Editing a minibinder against a GIY-YIG domain-containing protein

The target was a GIY-YIG domain-containing protein from Alphaproteobacteria.

Target sequence: MLLAGGFEHTADWVLVSGDLRPSEVLPKRRGVYAFMKDDDALYVGVATMGLAKRLYFYGRPGVTQRTSQRIGAALKAELEAGATIRIFTASPPDLEWNGLPVAGDAGLELGLIQTFRPPWNLRSSKAASSPGSL

Starting binder sequence: NKELERLIKIIRIRIDILDELLRLFDPEDDDERRRELSSEERKIERKISDIIMDRVFIFLPLLDFVEFLYEASQ

The two are predicted to dock like this:
Amino acid sequence: MLLAGGFEHTADWVLVSGDLRPSEVLPKRRGVYAFMKDDDALYVGVATMGLAKRLYFYGRPGVTQRTSQRIGAALKAELEAGATIRIFTASPPDLEWNGLPVAGDAGLELGLIQTFRPPWNLRSSKAASSPGSL
Amino acid sequence: NKELERLIKIIRIRIDILDELLRLFDPEDDDERRRELSSEERKIERKISDIIMDRVFIFLPLLDFVEFLYEASQ
């Protein structure tokens, strides 16, 4: 449960005149975000340059921003089909392990991907890149 | 209303320009020069991109308002 882990429901994805946008202005701070359809996590990511800026690009991707293009298109398709997609965010502090630095947001992102296996996170896929499989 | 249509176009162009400026600081881009930046230089880049993003957040509600007026005038 993301709420028990300190995530907040910060915004929803909406279409405004056909444009994909968060329903609320997100904070500028870095953090982890999850796109939720009901209880299913569709995508988990980290915003090292800031939550507001990272999520903005899903609605306004440039020609070289392939992940933003892919996820933005998937979000738009869900909204056009009538789904509600909620945005949950958290900004965990950095941690230490025996005095060594640990990025709290990157570690949390990885743990959530491994736990929830979100369908839009490609690196959680099976061993499709193994030499024997292709 | 033609004046509202013109204003909508102007605002959209300004947002497009700001979007292009923001993309200079996009972490998904494979830019070798950005990879060589120090921690302090990355903080400066983040501050610059935050300023640009603040301008986008001014223009978006303005666009929404002008589009609302245009639809009301139909």
């Amino acid at each position: 449960m993301l709420l028990a882990g300190g995530f907040e429901h910060t915004a929803d994805w909406v279409l405004v005149s056909g444009d994909l946008r968060p329903s609320e202005v997100l904070p500028k701070r870095r953090g982890v975000y999850a796109f939720m359809k009901d209880d299913d996590a569709l995508y988990v990511g980290v915003a090292t340059m800031g939550l507001a800026k990272r999520l903005y690009f899903y609605g306004r991707p440039g020609v070289t921003q392939r992940t933003s293009q892919r996820i933005g298109a998937a979000l738009k398709a869900e909204l056009e089909a009538g789904a509600t997609i909620r945005i949950f965010t958290a900004s965990p502090p950095d941690l230490e392990w025996n005095g060594l630095p640990v990025a709290g947001d990157a570690g949390l992102e990885l743990g959530l991907i491994q736990t929830f296996r979100p369908p839009w996170n490609l690196r959680s896929s099976k061993a499709a890149s193994s030499p024997g499989s292709l | 209303n033609k004046e509202l249509e013109r204003l909508i176009k102007i605002i959209r162009i300004r947002i497009d320009i700001l979007d292009e400026l923001l993309r200079l600081f996009d972490p998904e881009d494979d830019d070798e020069r950005r990879r060589e930046l120090s921690s302090e230089e990355r903080k400066i880049e983040r501050k610059i991109s935050d300023i640009i993003m603040d301008r986008v957040f001014i223009f978006l509600p303005l666009l929404d308002f002008v589009e609302f007026l245009y639809e009301a005038s139909q």

All structures and binding outcomes described here were computed, and none was measured.

Round 1. The binder received Arg12 to Val and Leu22 to Glu in its first helix, and Asp26 to Pro in the following loop. Prediction placed the variant below the starting design. Originally, Arg12 formed a salt bridge with target Asp19, Leu22 lay against target Tyr56 and Phe57, and Asp26 hydrogen-bonded to target Gln65. The variant could not be placed reliably on the target, so its contacts were unknown. A charge beside aromatic rings may have been costly, as may the removal of either polar side chain. The edits were dropped.

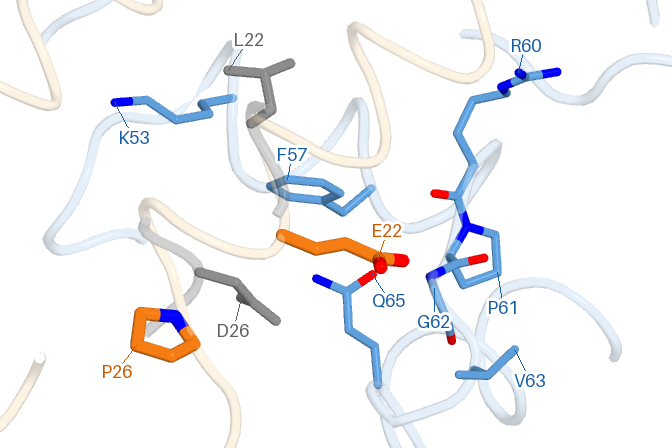
Leu22 to Glu and Asp26 to Pro overlaid on the earlier pose, with old side chains gray, new ones orange and target residues, including Phe57 and Gln65, blue. In every panel, a dashed line is a polar contact in that particular model; the text goes by what most predictions agree on, which may be fewer bonds.

Round 2. The edits were Arg23 to Tyr in the first helix, Asp30 to Glu in the loop and Phe57 to Glu in the second helix. With these present, the binder's predicted hold tightened greatly. Tyr23 kept the arginine's contacts with target Phe57, Gly62 and the Arg60 backbone, added target Pro61, and removed a positive charge from beside Arg60. Binder position 57 exchanged nonpolar contact with target Val25 and Ala52 for a salt bridge to target Lys28, while Glu30 only grazed target Thr48. Better charge matching plausibly helped, although no edit was tested alone. All three were carried forward.

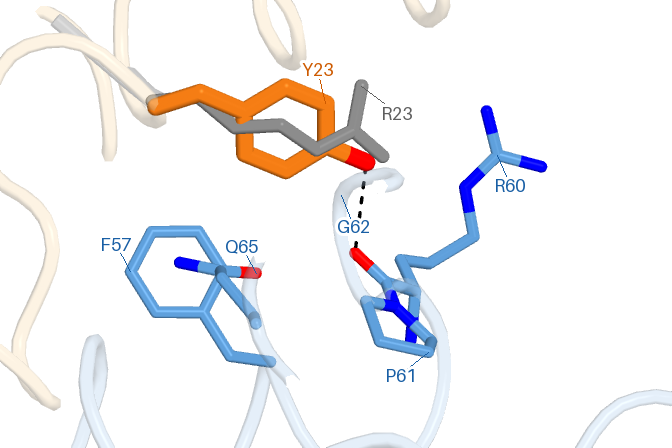
Arg23 to Tyr, with target Phe57, Arg60, Pro61, Gly62 and Gln65.

Round 3. The only edit was Asp19 to Thr, in the first helix. Next to the best design so far, this variant was predicted to bind better. Both side chains hydrogen-bonded to target Tyr56 and rested against it and target Arg60, but threonine gave up the salt bridge to Arg60. The contacts alone did not explain the gain; perhaps a neutral hydroxyl was cheaper to withdraw from water than a carboxylate. Thr19 was kept.

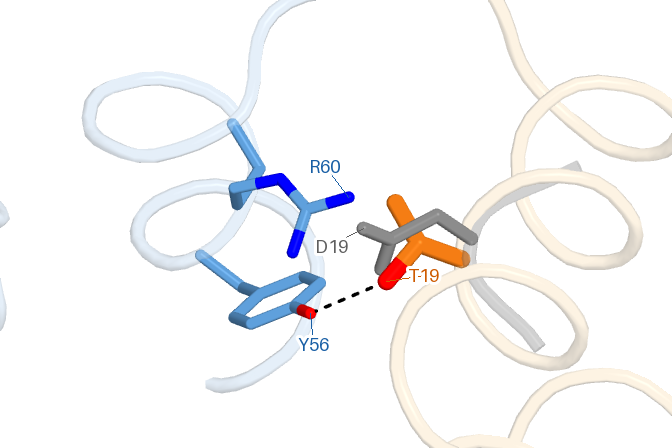
Asp19 to Thr, with target Tyr56 and Arg60.

Round 4. Asp16 to Glu in the first helix, Glu30 to Thr in the loop and Met53 to Tyr in the second helix appeared, in the model, to compromise binding severely. Position 16 lost its salt bridge to target Arg60, and binder Thr19 also lost touch with that arginine. Met53 had lain against target Lys28, Lys53 and Tyr56; the stiffer tyrosine met Ala52 in place of Lys28. Position 30 had no lasting contact either way, so the helix edits seemed the likelier causes. The variant was discarded.

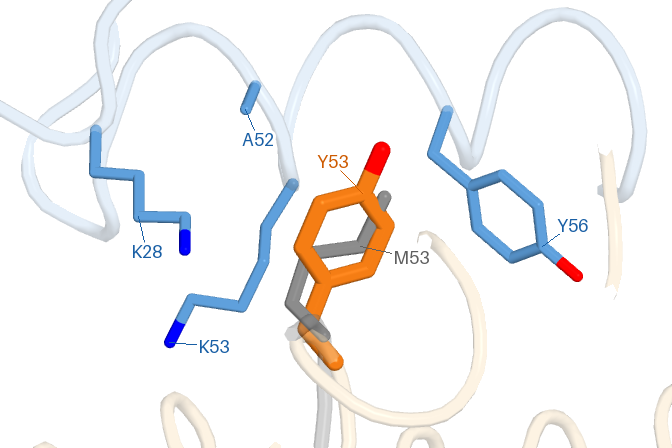
Met53 to Tyr, with target Lys28, Ala52, Lys53 and Tyr56.

Round 5. This round combined Ile15 to Leu and Leu22 to Lys in the first helix, Glu28 to Trp in the loop and Arg46 to Ser in the second helix. The calculation put the variant far below the best design so far. Lys22 retained target Phe57 but lost Lys53 and Tyr56. Trp28 gave up hydrogen bonds to the target backbone at Arg66, Thr67 and Ser68, as did the short Ser46 at Lys28, Thr48 and Met49. The binder shifted, and its Thr19 left target Tyr56. With losses so widespread, no single edit could be blamed, and none was kept.

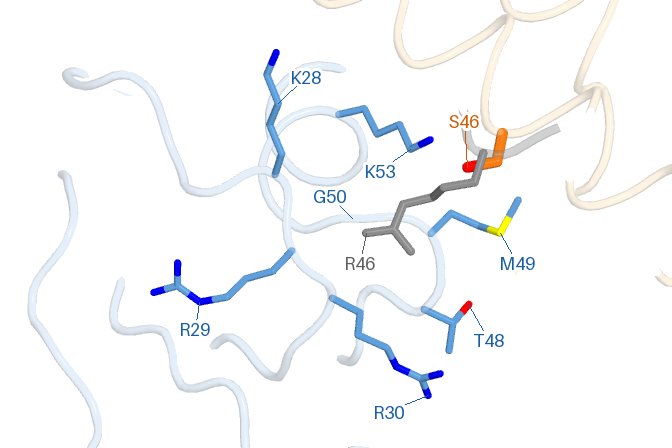
Arg46 to Ser, with target residues including Lys28, Thr48, Met49 and Lys53.

Round 6. With Leu22 to Phe in the first helix, and Glu28 to Gln and Glu30 to Ser in the loop, the binder's hold was expected to loosen sharply. Beforehand, Leu22 nestled among target Lys53, Tyr56 and Phe57, Glu28 bonded to the target backbone around Thr67, and Glu30 had no regular partner. No dependable arrangement of the new complex emerged, so crowding by the larger phenylalanine remained a guess. The edits were set aside.

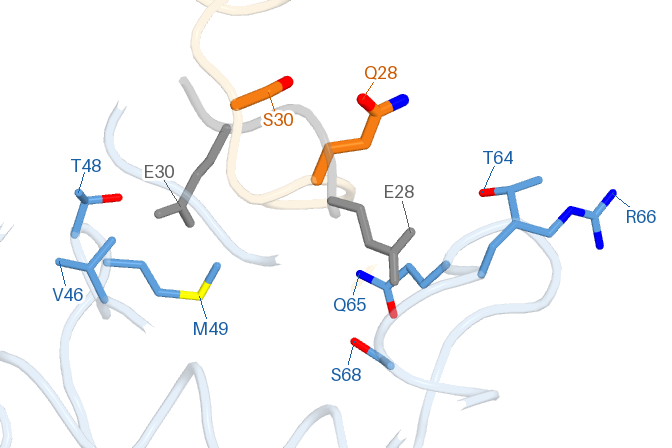
Glu28 to Gln and Glu30 to Ser, with target residues including Thr48, Gln65, Arg66 and Ser68.

Round 7. The variant carried Arg34 to Thr in the loop, with Ser49 to Glu and Asp64 to Glu in the second helix. Its modelled binding was worse than that of the best design so far. Glu49 replaced a hydrogen bond to target Lys53 with a salt bridge, Glu64 kept the bridge to target Arg21 and reached target Val16, and position 34 stayed unengaged. However, the binder moved: its Asp50 lost a salt bridge to Lys53, and its Arg46 lost bonds to the backbone of target Lys28 and Met49. The new contacts may have come at the expense of more useful ones. The edits were dropped.

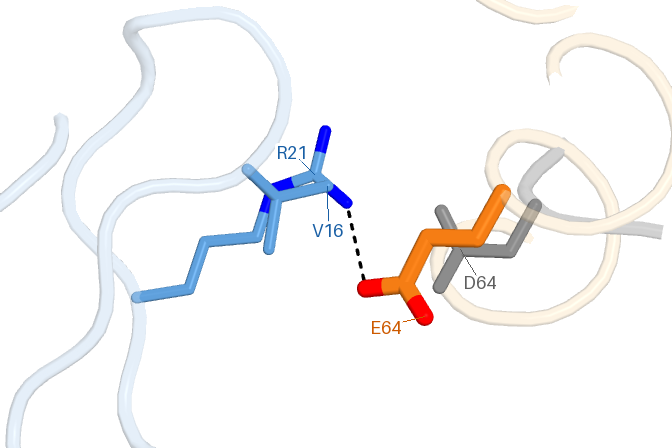
Asp64 to Glu, with target Val16 and Arg21.

Round 8. Glu32 to Asp in the loop accompanied Glu45 to Ala, Arg46 to Lys and Ile51 to Pro in the second helix. According to the prediction, the set boosted binding. Unlike the glutamate, Ala45 settled against target Met49, a suitable nonpolar partner. Lys46 still touched Met49 but hydrogen-bonded to the target backbone only at Lys28. The binder shifted, bringing its Asp31 onto target Thr67 and its Glu57 onto target Val25. Positions 32 and 51 made no lasting contact before or after, though proline can bend a helix and might have contributed to the shift. Credit could not be divided, and all four edits were carried forward.

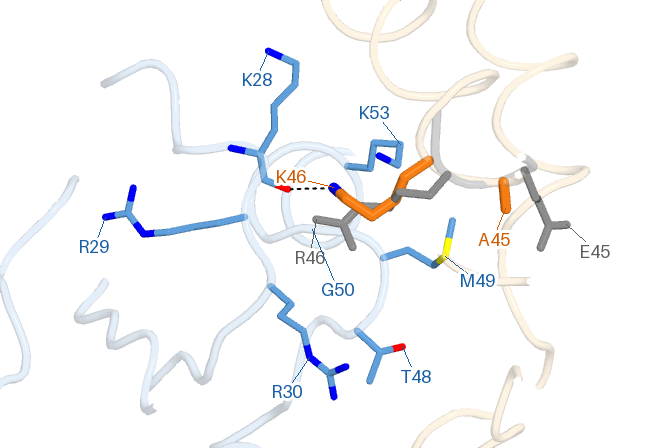
Arg46 to Lys and Glu45 to Ala, with target residues including Lys28, Thr48 and Met49.

Round 9. Phe59 to Asn, in the second helix, was computed to be about level with the best design so far. Neither side chain engaged the target, which probably explained the tolerance. Elsewhere, binder Met53 gained contact with target Ala52, and binder Asp31 lost its hydrogen bond to target Thr67. Phe59 was retained.

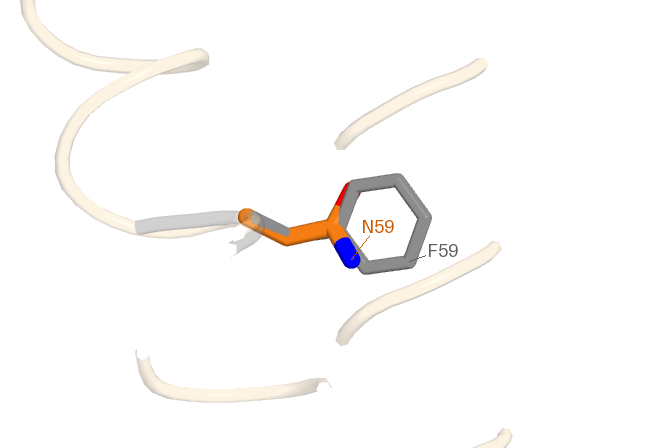
Phe59 to Asn, with no target residue near enough to draw.

Round 10. Given Tyr23 to Ser in the first helix, plus Ser49 to Gln and Asp64 to Tyr in the second, the predicted hold loosened greatly. Tyr23 had covered target Phe57, Pro61, Gly62 and Gln65 and bonded to the nearby backbone; the small serine reached only Gln65. Binder Leu22 also parted from target Lys53 and Tyr56. Tyr64 touched target Arg21 without the former salt bridge, while Gln49 preserved the contacts with Lys53. Loss of the ring at 23, the charge at 64 or both was the likely cause. The variant was discarded.

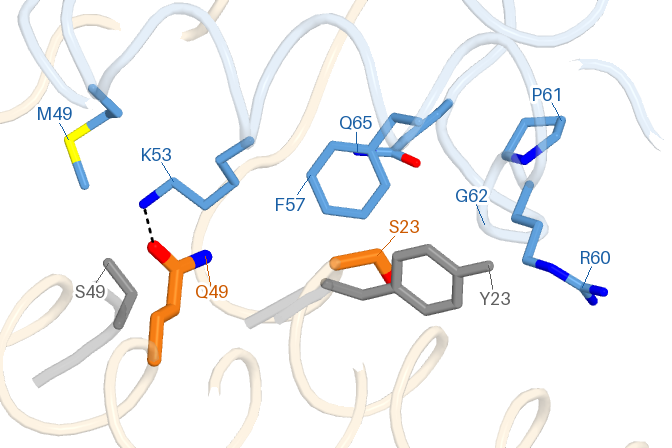
Tyr23 to Ser and Ser49 to Gln, with target residues including Lys53, Phe57, Pro61 and Gln65.

Round 11. Compared with the best design so far, a variant with Arg55 to Glu in the second helix was predicted to bind about equally well. Neither residue had a stable partner on the target, suggesting that extra negative charge did little without a basic residue to pair with. The edit was not kept.

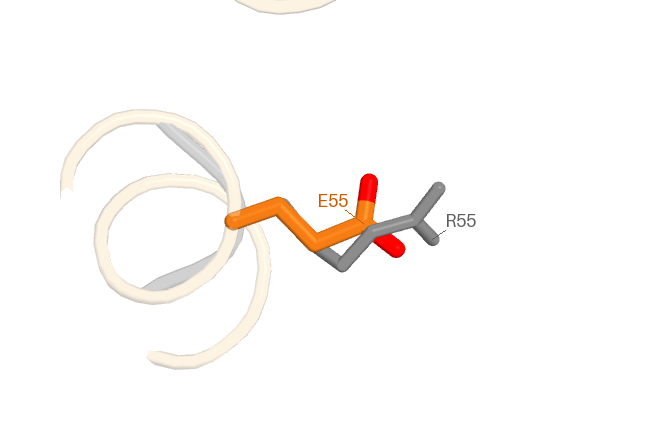
Arg55 to Glu, with no target residue within drawing range.

Round 12. In the model, Ile58 to Lys in the second helix appeared neutral. This position stayed off the interface with either side chain. Binder Arg34 came near the similarly charged target Arg66, without evident cost. Ile58 remained.

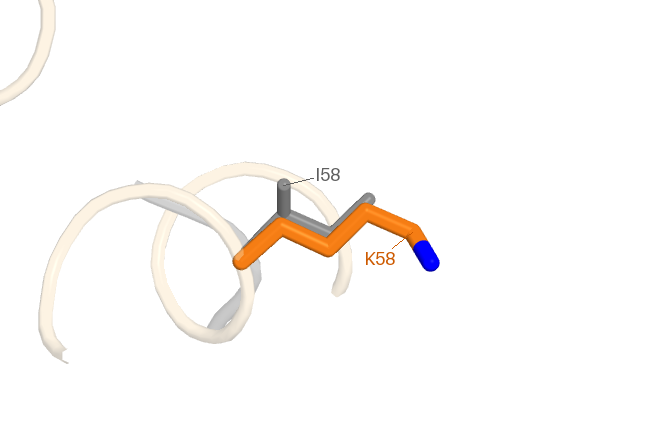
Ile58 to Lys, with no target residue close enough to show.

Round 13. The edits were Leu7 to Glu in the first helix, Pro27 to Leu in the loop and Val56 to Ile in the second helix. Prediction placed them roughly level with the best design so far. Position 7 remained out of contact, and Ile56 leaned on target Tyr56 as the similar valine had. Leu27 newly reached target Met49, but the added nonpolar contact came with no net gain. None was adopted.

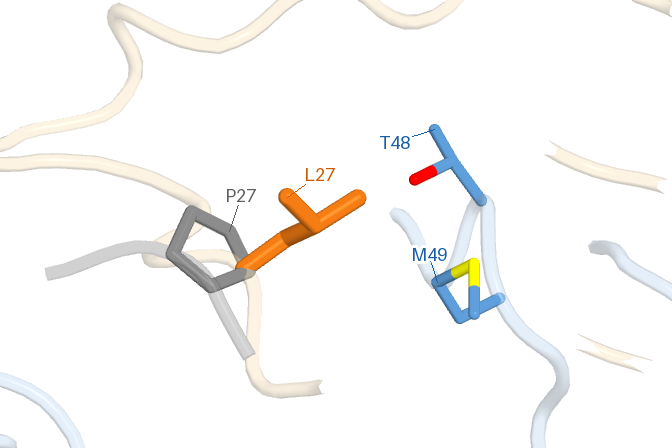
Pro27 to Leu, with target Thr48 and Met49.

Round 14. Ile15 to Val in the first helix joined Asp29 to Asn and Arg34 to Ser in the loop, and Asp50 to Ser in the second helix. With these in place, the computed hold became much looser. Asp50 had rested on target Lys28 and formed a salt bridge with target Lys53, whereas serine merely brushed Lys28. Binder Ala45 also lost target Met49. Position 29 traded glancing contacts for one with target Arg54, while 15 stayed marginal and 34 unengaged. Removing an acid from between two lysines was a plausible, though unisolated, cause. The edits were dropped.

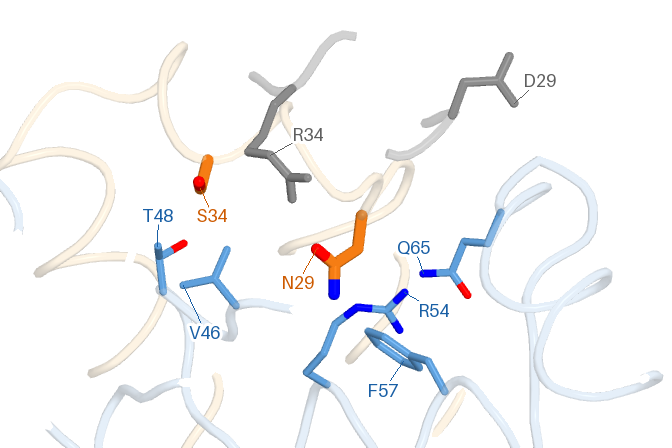
Asp29 to Asn and Arg34 to Ser, with the old binder overlaid on the new pose and target residues including Arg54, Phe57 and Gln65.

Round 15. The variant combined Asp32 to Glu and Arg34 to Ser in the loop with Leu60 to Gln in the second helix. It was expected to bind about as well as the best design so far. Glu32 now skimmed target Arg66, Ser34 remained free, and Gln60 made fuller contact with target Arg21 than leucine had. The result hinted that Asp32 mattered little in round 8, and Ser34 little in round 14. The design was left unchanged.

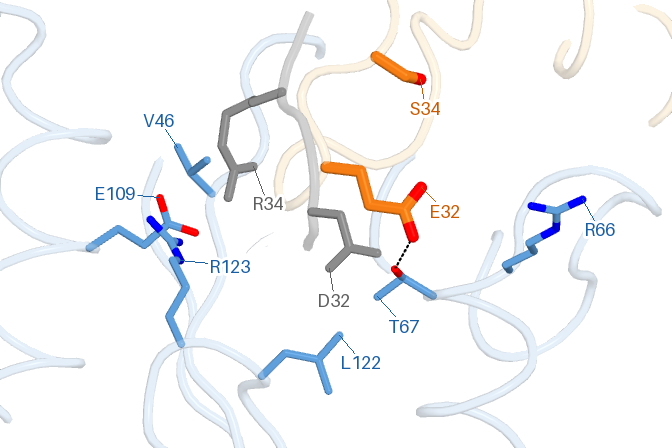
Asp32 to Glu and Arg34 to Ser, with target residues including Arg66 and Thr67.

Round 16. By the calculation, Glu71 to Lys near the end of the second helix appeared neutral for binding. The glutamate had no lasting contact and the lysine only grazed target Ser17, so the position was probably too peripheral for its charge to matter. Glu71 stayed.

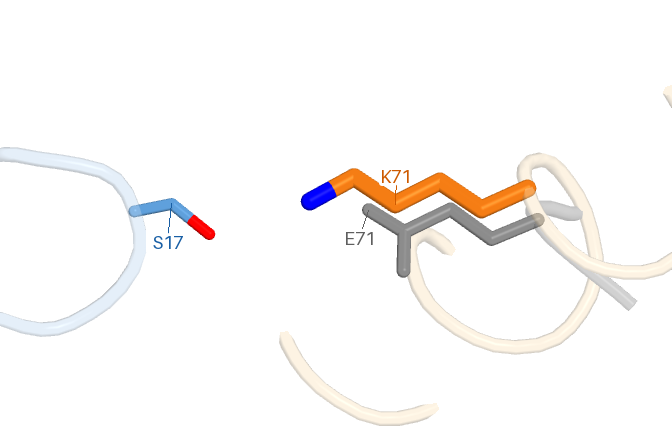
Glu71 to Lys, with target Ser17.

Round 17. Ile15 to Val in the first helix, Glu30 to Ala in the loop and Lys46 to Leu in the second helix gave a variant predicted to fall below the best design so far. By this stage, Glu30 had a salt bridge to target Arg54 and a backbone hydrogen bond to target Thr67; alanine lost both. Leu46 kept contact with target Met49 but, lacking an amino group on its side chain, lost the bond to the target's Lys28 backbone. Binder Ala45 left Met49, and position 15 remained marginal. These losses apparently outweighed any relief from removing a positive charge near target Lys53. The edits were not kept.

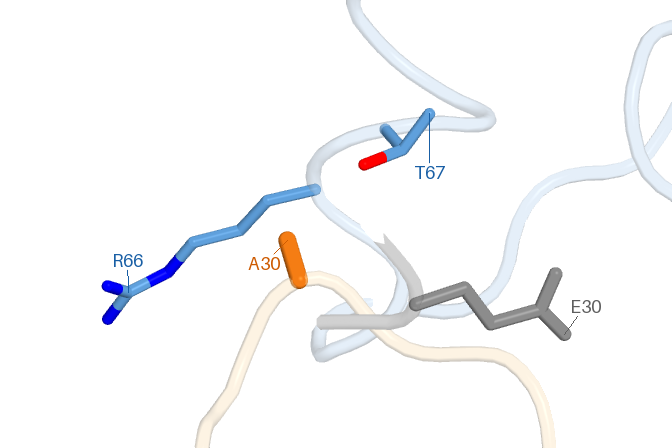
Glu30 to Ala, with the old binder overlaid on the new pose beside target Arg66 and Thr67.

The best design overall came from round 8. It carried Asp19 to Thr, Arg23 to Tyr, Asp30 to Glu, Glu32 to Asp, Glu45 to Ala, Arg46 to Lys, Ile51 to Pro and Phe57 to Glu. It was predicted to bind far better than the start, with a confidently modelled interface.

Final binder sequence: NKELERLIKIIRIRIDILTELLYLFDPEDEDDRRRELSSEERKIAKKISDPIMDRVEIFLPLLDFVEFLYEASQ

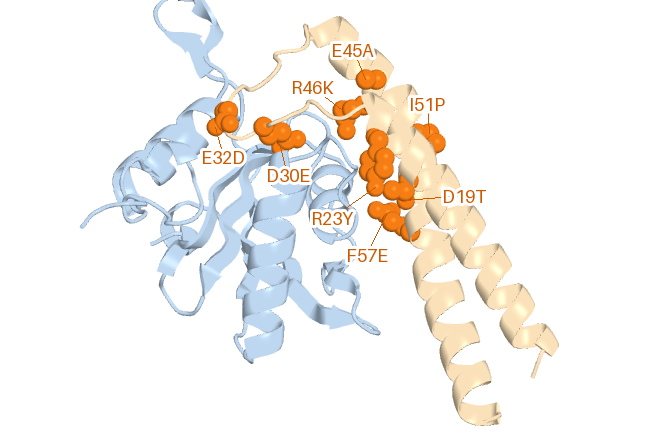
The whole final complex, with the target pale blue, the binder pale orange and side chains that differ from the start as orange spheres.

The predictions favored uncharged side chains against target Tyr56, Phe57 and the adjoining loop. On the binder these were a small hydroxyl-bearing threonine at 19, leucine at 22, an aromatic tyrosine at 23, a flexible methionine at 53, and valine or isoleucine at 56. Only Thr19 had its benefit isolated; the other preferences were inferred from grouped edits.

Around that patch, the predictions favored acids paired with the target's basic residues: binder Asp16 with Arg60, Glu30 with Arg54, Asp31 with Arg70, Asp50 with Lys53, Asp54 and Glu57 with Lys28, and Asp64 with Arg21. Near target Met49, they favored a small nonpolar residue at binder position 45 and a long hydrogen-bond donor, lysine or arginine, at 46, with Ser49 bonding to target Lys53.

The edits to avoid, judging from sets with poorer predicted binding, were charge or extra bulk at binder position 22, a small residue at 23, tyrosine at 53, loss of the long donor at 46, and disruption of established salt bridges. Charge changes at the outlying positions 55, 58 and 71 made little predicted difference, suggesting that where a charge sat mattered more than the binder's total charge.